Our target was an archaeal protein with a ferredoxin-like fold resembling that of the large ribosomal subunit protein uL30: MICIIRIKGQVGINKDVKETLFRLRLRRKYSCITLETTKENMGMLKKVRSFVSYGEISKETYEELLKKRGKKVQGKLKPFFRLHPPRGGAETKVHYPKGILGENKEMDKLVGRML

Our starting design was a minibinder of 69 residues: GPSVEEMLKGLPKDAQELAEELIRHDVAEEYGVDEYDAAAIQRKIRENTGPVVRMADDVLAEMRRDGLI

A model of the two together, with the target as the first chain:
């Protein structure tokens, strides 16, 4: 299960990237989604990877995410989560492992800092 | 064509609130205004009726695809 968090804000995003972020339901900074690792999903992720943090998360992390941030509309889970800025601060312009941008091999930890 | 308000009329209350939230976010991002500044949001909606109606239509289509409406 891939978790994706929008890191970069509203300014300076070209139209194709913006449209892909909207299709992924990542309309706001620190919005978060989860995706299955399909070919189609990985293709969309490649288009936006410079604007997000992403990586595998455990079932335990996903359950915590649902518990703390999940909201329902018409009996169905909203297609996105709204997270807090990461506690302890983060380098948002630098790629993992120094910062949080791009592929993150410790995504469970990042999600936990943003609940 | 219909206004954004008319497009949302008849939706269940929680679905209408989600649609309004998503449209407000899209207006705020597109026109560089604070999503919580209601006067600025309404001004941009009035000034950009056509584009905002298209934003609303896209939001509703996404919500239908997600099974929320």
């Amino acid at each position: 299960m891939i978790c994706i968090i929008r890191i970069k804000g509203q300014v300076g995003i070209n139209k194709d990237v913006k449209e892909t972020l909207f299709r992924l339901r990542l309309r706001r900074k620190y919005s978060c989604i989860t995706l299955e690792t399909t070919k189609e999903n990985m293709g969309m992720l490649k288009k936006v990877r410079s604007f997000v943090s992403y990586g595998e998360i455990s079932k335990e992390t996903y359950e915590e995410l649902l518990k703390k941030r999940g909201k329902k509309v018409q009996g169905k889970l909203k297609p996105f989560f709204r997270l807090h800025p990461p506690r302890g601060g983060a380098e948002t312009k630098v790629h993992y492992p120094k910062g949080i941008l791009g592929e993150n091999k410790e995504m469970d930890k990042l999600v936990g800092r943003m609940l | 064509g219909p206004s954004v308000e008319e497009m949302l009329k008849g939706l269940p209350k929680d679905a209408q609130e989600l649609a309004e939230e998503l449209i407000r976010h899209d207006v705020a991002e597109e026109y560089g205004v604070d999503e919580y500044d209601a006067a600025a949001i309404q001004r941009k909606i009035r000034e950009n009726t056509g584009p905002v109606v298209r934003m609303a239509d896209d939001v509703l289509a996404e919500m239908r695809r997600d099974g929320l409406i």

The site lay mostly on loops rich in lysine and arginine. From binder helix 2, Asp14 hydrogen-bonded to target Gln74, Leu18 rested against target Val73 and Lys78, and Leu22 met target Phe80. Binder Glu21 formed a salt bridge with target Arg82, binder Asp26 and Glu62 with target Arg27, and binder Asp66 with target Arg25.

Every structure and every effect on binding here was a computed guess, presumably reasonable but never measured. Each mutant was compared with the best design so far, which we will call the parent sequence.

## Mutant 1

Against the target, aspartate 26 to leucine, glutamate 30 to phenylalanine and glutamate 62 to isoleucine made for a worse predicted binder. No reliable pose emerged. Binder Asp26 and Glu62 had both paired with target Arg27, so the hydrophobic replacements plausibly left that charge without a partner.

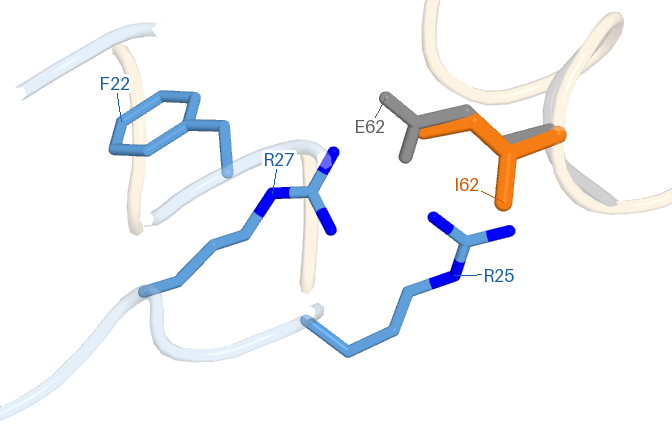
Glutamate 62 to isoleucine is overlaid on the parent pose near target Phe22, Arg25 and Arg27, with the old side chain gray, the new one orange and target residues blue. Dashes in these pictures mark polar contacts in a single prediction; the text counts only contacts that most of the models share.

## Mutant 2

With glutamate 29 to histidine, tyrosine 36 to arginine and leucine 68 to glutamine, predicted binding came out weaker than for the parent sequence. The binder could not be placed with confidence. None of the old residues did more than graze the target, so contacts explained little, though a more positive binder may have suited this basic site poorly.

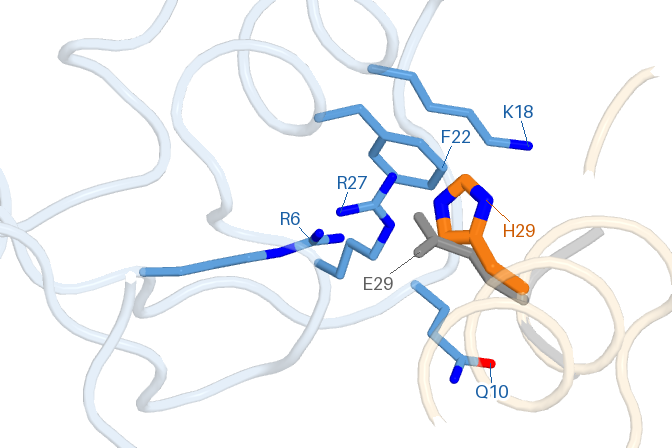
Glutamate 29 to histidine is overlaid on the parent pose, with target Arg6, Gln10, Lys18, Phe22 and Arg27.

## Mutant 3

Next came lysine 9 to alanine, arginine 24 to glutamate and histidine 25 to phenylalanine, and the result was predicted to bind about as tightly as the parent sequence. The new ring kept histidine's contact with target Arg28 and reached target Lys29, to no apparent benefit. The other positions stayed off the interface, and we kept the parent sequence.

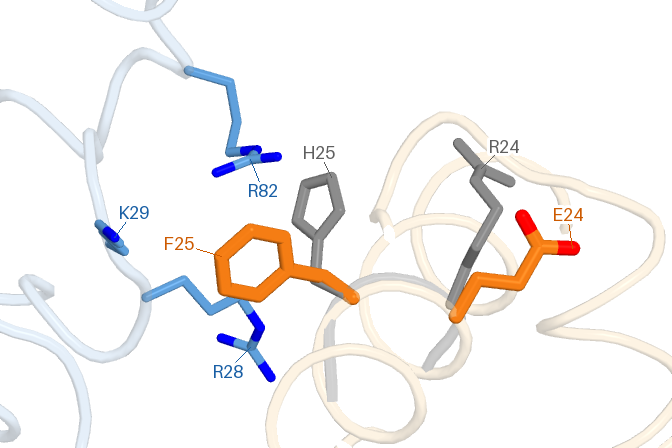
Histidine 25 to phenylalanine and arginine 24 to glutamate appear in the new pose, with target Arg28, Lys29 and Arg82.

## Mutant 4

Glutamate 62 to alanine, aspartate 66 to proline and leucine 68 to phenylalanine were likely a setback, according to the prediction. The pose was uncertain. Binder helix 4 had given up the acids that paired with target Arg27 and Arg25, and proline may also have distorted the end of that helix.

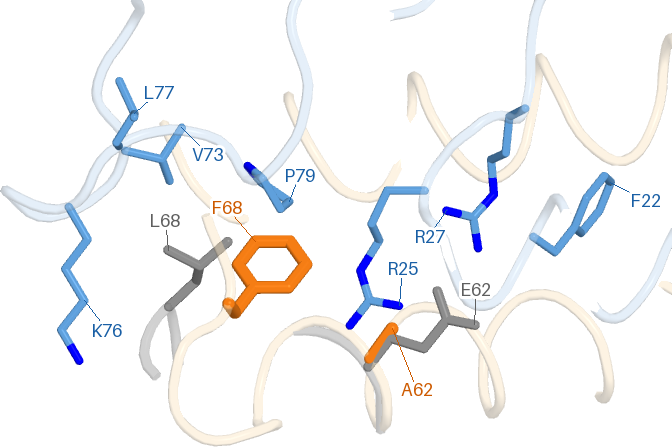
Leucine 68 to phenylalanine and glutamate 62 to alanine are overlaid on the parent pose, with target residues including Arg25, Arg27, Val73 and Lys76.

## Mutant 5

For histidine 25 to alanine, tyrosine 36 to tryptophan and arginine 54 to lysine, the computed effect on binding was favorable. Binder His25 had leaned on target Arg28, whereas alanine only brushed that residue and target Arg82. Binder Trp36, in a loop, just reached target His84, and binder Lys54 made no lasting contact. Such faint contacts did not explain the gain. All three substitutions entered the parent sequence.

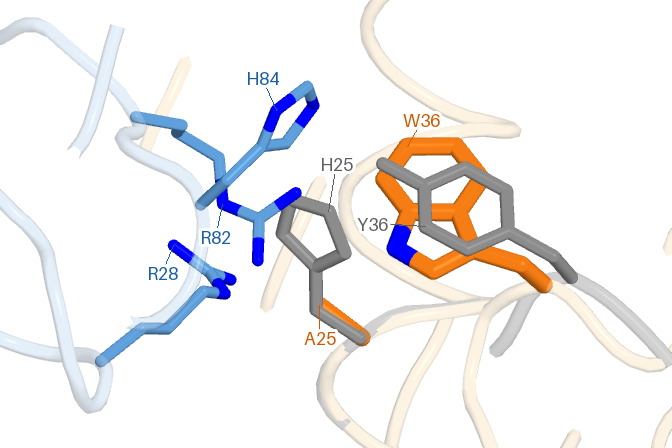
Histidine 25 to alanine and tyrosine 36 to tryptophan appear in the new pose, with target Arg28, Arg82 and His84.

## Mutant 6

If we changed leucine 18 to aspartate, alanine 38 to proline and proline 51 to alanine, the prediction said, binding would be greatly improved. Binder Leu18 had lain against target Val73 and Lys78 with no charge to offer. Aspartate kept those neighbors and formed salt bridges with target Lys71 and Lys78.

A carboxylate between lysines was the likeliest explanation, although binder positions 38 and 51, away from the target in helices 3 and 4, could have acted through the fold. All three substitutions were carried forward.

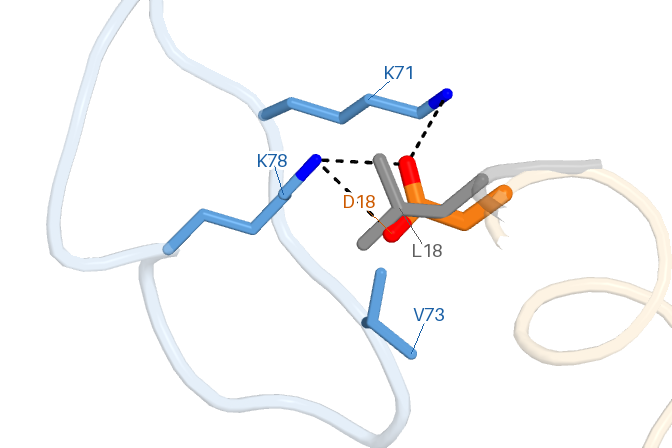
Leucine 18 to aspartate is shown with target Lys71, Val73 and Lys78.

## Mutant 7

Against the target, aspartate 18 to leucine, glutamate 20 to arginine and glutamate 35 to tyrosine made for a far worse predicted binder. Leucine still touched target Val73 and Lys78, but its position no longer made salt bridges. Binder Glu35, a loop residue that by now paired with target Arg82, gave way to a ring that merely lay against it. Both losses of charge pairing probably mattered, while binder position 20 stayed out of contact.

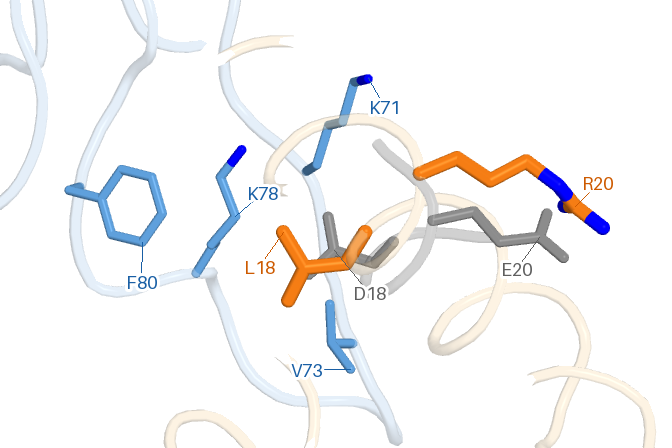
Aspartate 18 to leucine and glutamate 20 to arginine are shown with target Lys71, Val73, Lys78 and Phe80.

## Mutant 8

With aspartate 14 to proline, leucine 22 to lysine and aspartate 66 to alanine, modelled binding came out much weaker. No trustworthy pose was found. The substitutions removed the binder's hydrogen-bonding partner for target Gln74 and its counter-charge to target Arg25. They also put a positive charge where leucine had nestled against target Arg28 and Phe80, which may have caused repulsion.

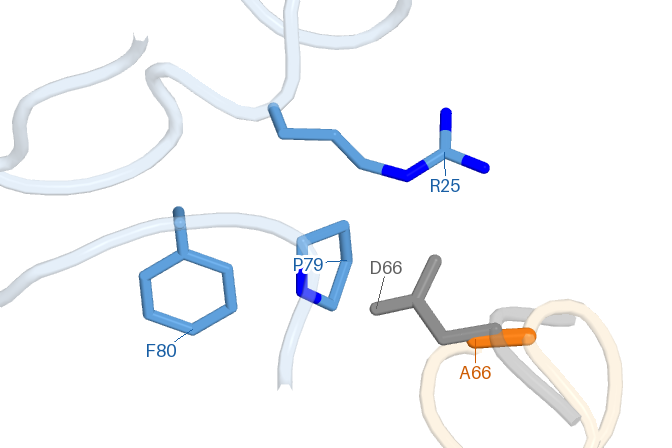
Aspartate 66 to alanine is overlaid on the parent pose, with target Arg25, Pro79 and Phe80.

## Mutant 9

Under evaluation here were alanine 25 to lysine, glutamate 62 to phenylalanine and leucine 68 to methionine, and the result was a far looser predicted binder. Its placement was unresolved. In the parent sequence, binder Glu62 bridged target Arg27 and Arg28, and binder Leu68 sat against target Val73 and Lys78. Removing that acid while adding a lysine near target Arg28 plausibly upset the local charge balance.

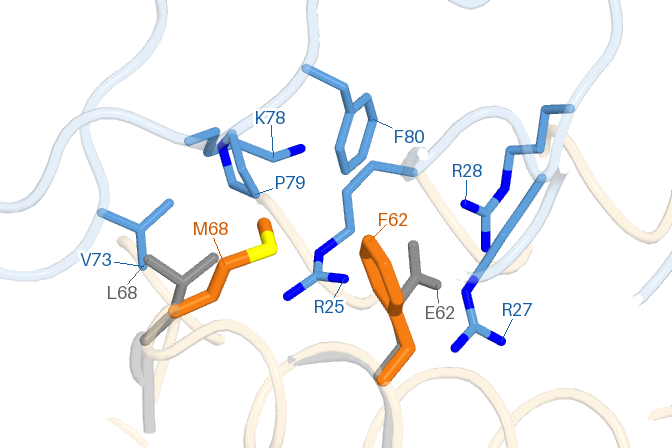
Leucine 68 to methionine and glutamate 62 to phenylalanine are overlaid on the parent pose, with target residues including Arg27, Arg28, Val73 and Lys78.

## Mutant 10

Aspartate 14 to leucine, alanine 15 to tyrosine and leucine 22 to tyrosine were predicted to be a major setback. Binder Leu14 still met target Val73, but the hydrogen bonds to target Gln74 were gone. Binder Tyr15 found no steady partner, and binder Tyr22 traded target Phe80 for Arg27. The pose moved, and binder Asp18 lost target Lys71, suggesting that the old residues had helped hold helix 2 in register.

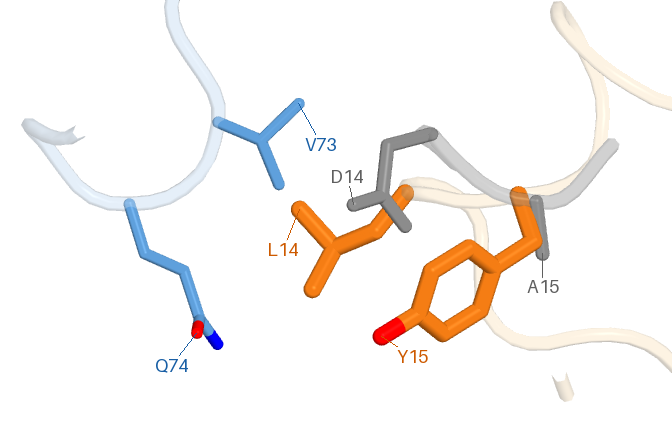
Aspartate 14 to leucine and alanine 15 to tyrosine appear in the new pose, with target Val73 and Gln74.

## Mutant 11

For methionine 7 to glutamine, aspartate 18 to tyrosine and alanine 39 to aspartate, the computed effect on binding was unfavorable. Of these binder positions, only 18 contacted the target. In a shifted pose, its tyrosine spread over target Val73, Lys78 and Phe80, but aromatic packing apparently could not replace the salt bridges.

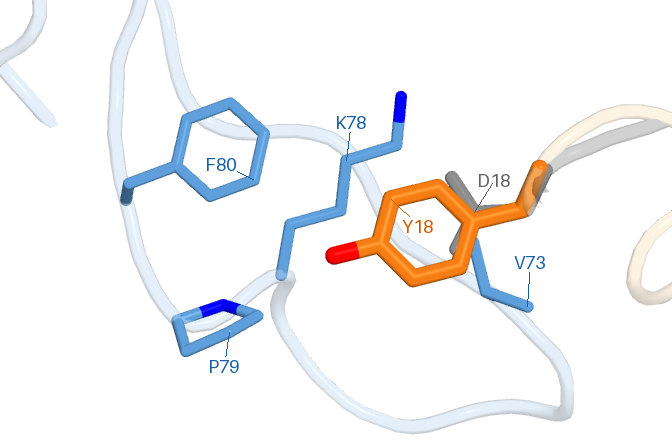
Aspartate 18 to tyrosine appears in the new pose, with target Val73, Lys78, Pro79 and Phe80.

## Mutant 12

If we changed aspartate 18 to leucine, alanine 25 to tyrosine and glutamate 35 to tyrosine, binding was expected to be severely compromised. There was no convincing pose to inspect. The binder again lacked acids that had paired with target Lys71, Lys78 and Arg82, which seemed a likelier cause than bulk at position 25, where phenylalanine had earlier done about as well as histidine.

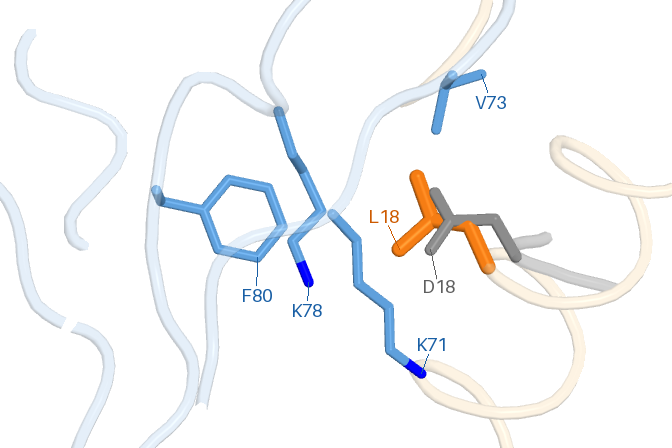
Aspartate 18 to leucine is shown with target Lys71, Val73, Lys78 and Phe80.

## Mutant 13

Against the target, glutamate 29 to glutamine, glutamate 35 to tyrosine and leucine 68 to glutamate made for a much worse modelled binder. Binder Glu68 did gain salt bridges with target Lys78 and Arg82. However, the pose shifted, binder position 35 left target Arg82 for His84 and Pro85, and binder Asp14 lost its hydrogen bond to the backbone of target Gln74. The new ion pairs apparently did not make up for the disrupted contacts.

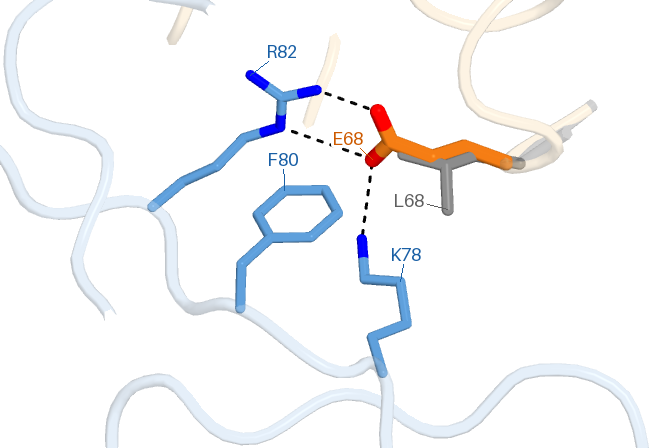
Leucine 68 to glutamate appears in the new pose, with target Lys78, Phe80 and Arg82.

## Mutant 14

With glutamate 35 to glutamine, methionine 63 to valine and glycine 67 to asparagine, predicted binding came out far weaker. No dependable pose emerged. Glutamine has glutamate's size without its charge, which pointed to the lost salt bridge with target Arg82. The other substitutions, at positions with little or no contact, might also have strained binder helix 4 and the loop after it.

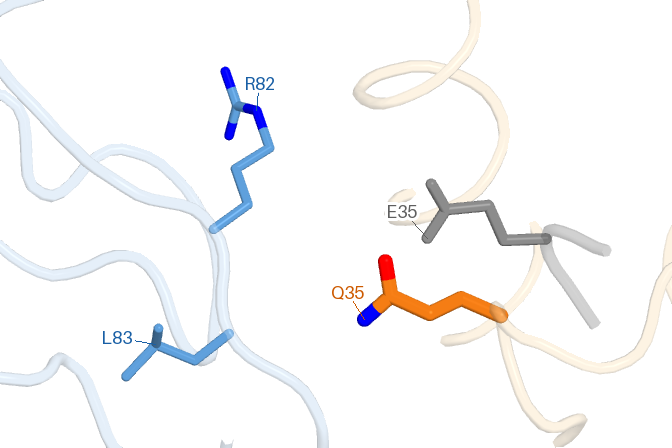
Glutamate 35 to glutamine is shown with target Arg82 and Leu83.

## Mutant 15

Then came aspartate 18 to leucine, arginine 24 to methionine and glutamate 35 to proline, giving a much looser predicted binder than the parent sequence. Binder Leu18 offered only packing against target Val73 and Lys78, binder Pro35 let go of target Arg82, and binder position 24 remained out of contact. Once again, the missing acids were the probable cause.

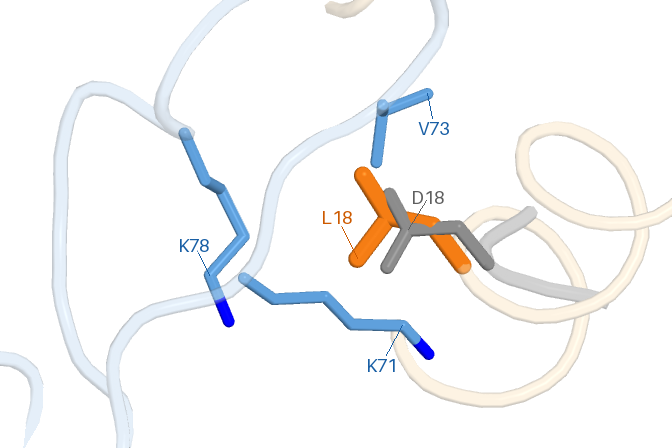
Aspartate 18 to leucine is shown with target Lys71, Val73 and Lys78.

## Mutant 16

Glycine 10 to aspartate, valine 27 to isoleucine and arginine 43 to glutamate were likely a setback for predicted binding. None of these positions held the target before or after, yet binder Asp18 lost its salt bridge with target Lys71, and binder Asp14 no longer nestled against target Gln74. The effect was presumably indirect, perhaps through the binder's own shape.

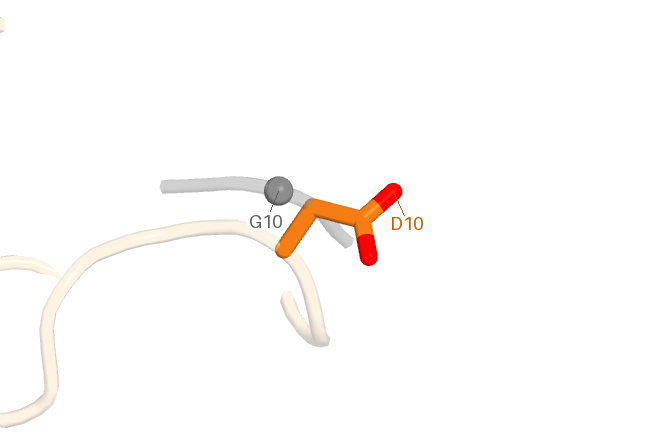
Glycine 10 to aspartate is shown, with no target residue near enough to draw.

The best design overall was therefore mutant 6, predicted to bind far better than the start. It carried histidine 25 to alanine, tyrosine 36 to tryptophan and arginine 54 to lysine, followed by leucine 18 to aspartate, alanine 38 to proline and proline 51 to alanine.

Its sequence was: GPSVEEMLKGLPKDAQEDAEELIRADVAEEYGVDEWDPAAIQRKIRENTGAVVKMADDVLAEMRRDGLI

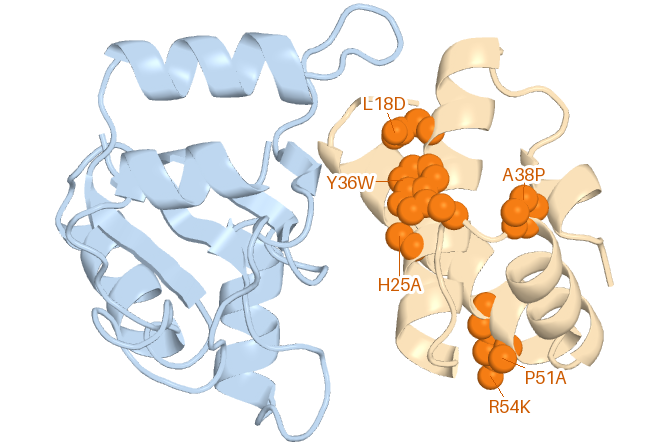
The whole final complex is shown with the target pale blue, the binder pale orange and side chains that differ from the start as orange spheres.

So what did this target want? Substitutions always came in groups, so each position's role remained an inference, but the predictions favored acids placed directly against the target's basic residues. The clearest cases were binder Asp18 between target Lys71 and Lys78, and binder Glu35 at target Arg82. Binder Glu21 reinforced target Lys71 and Arg82, while binder Asp26, Glu62 and Asp66 covered the target's cluster of Arg25, Arg27 and Arg28.

Around those charges, the predictions favored binder Asp14 for hydrogen bonding to target Gln74, and leucines at binder positions 22 and 68 against target Phe80 and Val73, respectively. They disfavored designs that replaced the interface acids with neutral or hydrophobic side chains, or brought lysine near target Arg28. Nor did they reward negative charge for its own sake: the favored acids met a target partner while leaving the rest of the interface in place.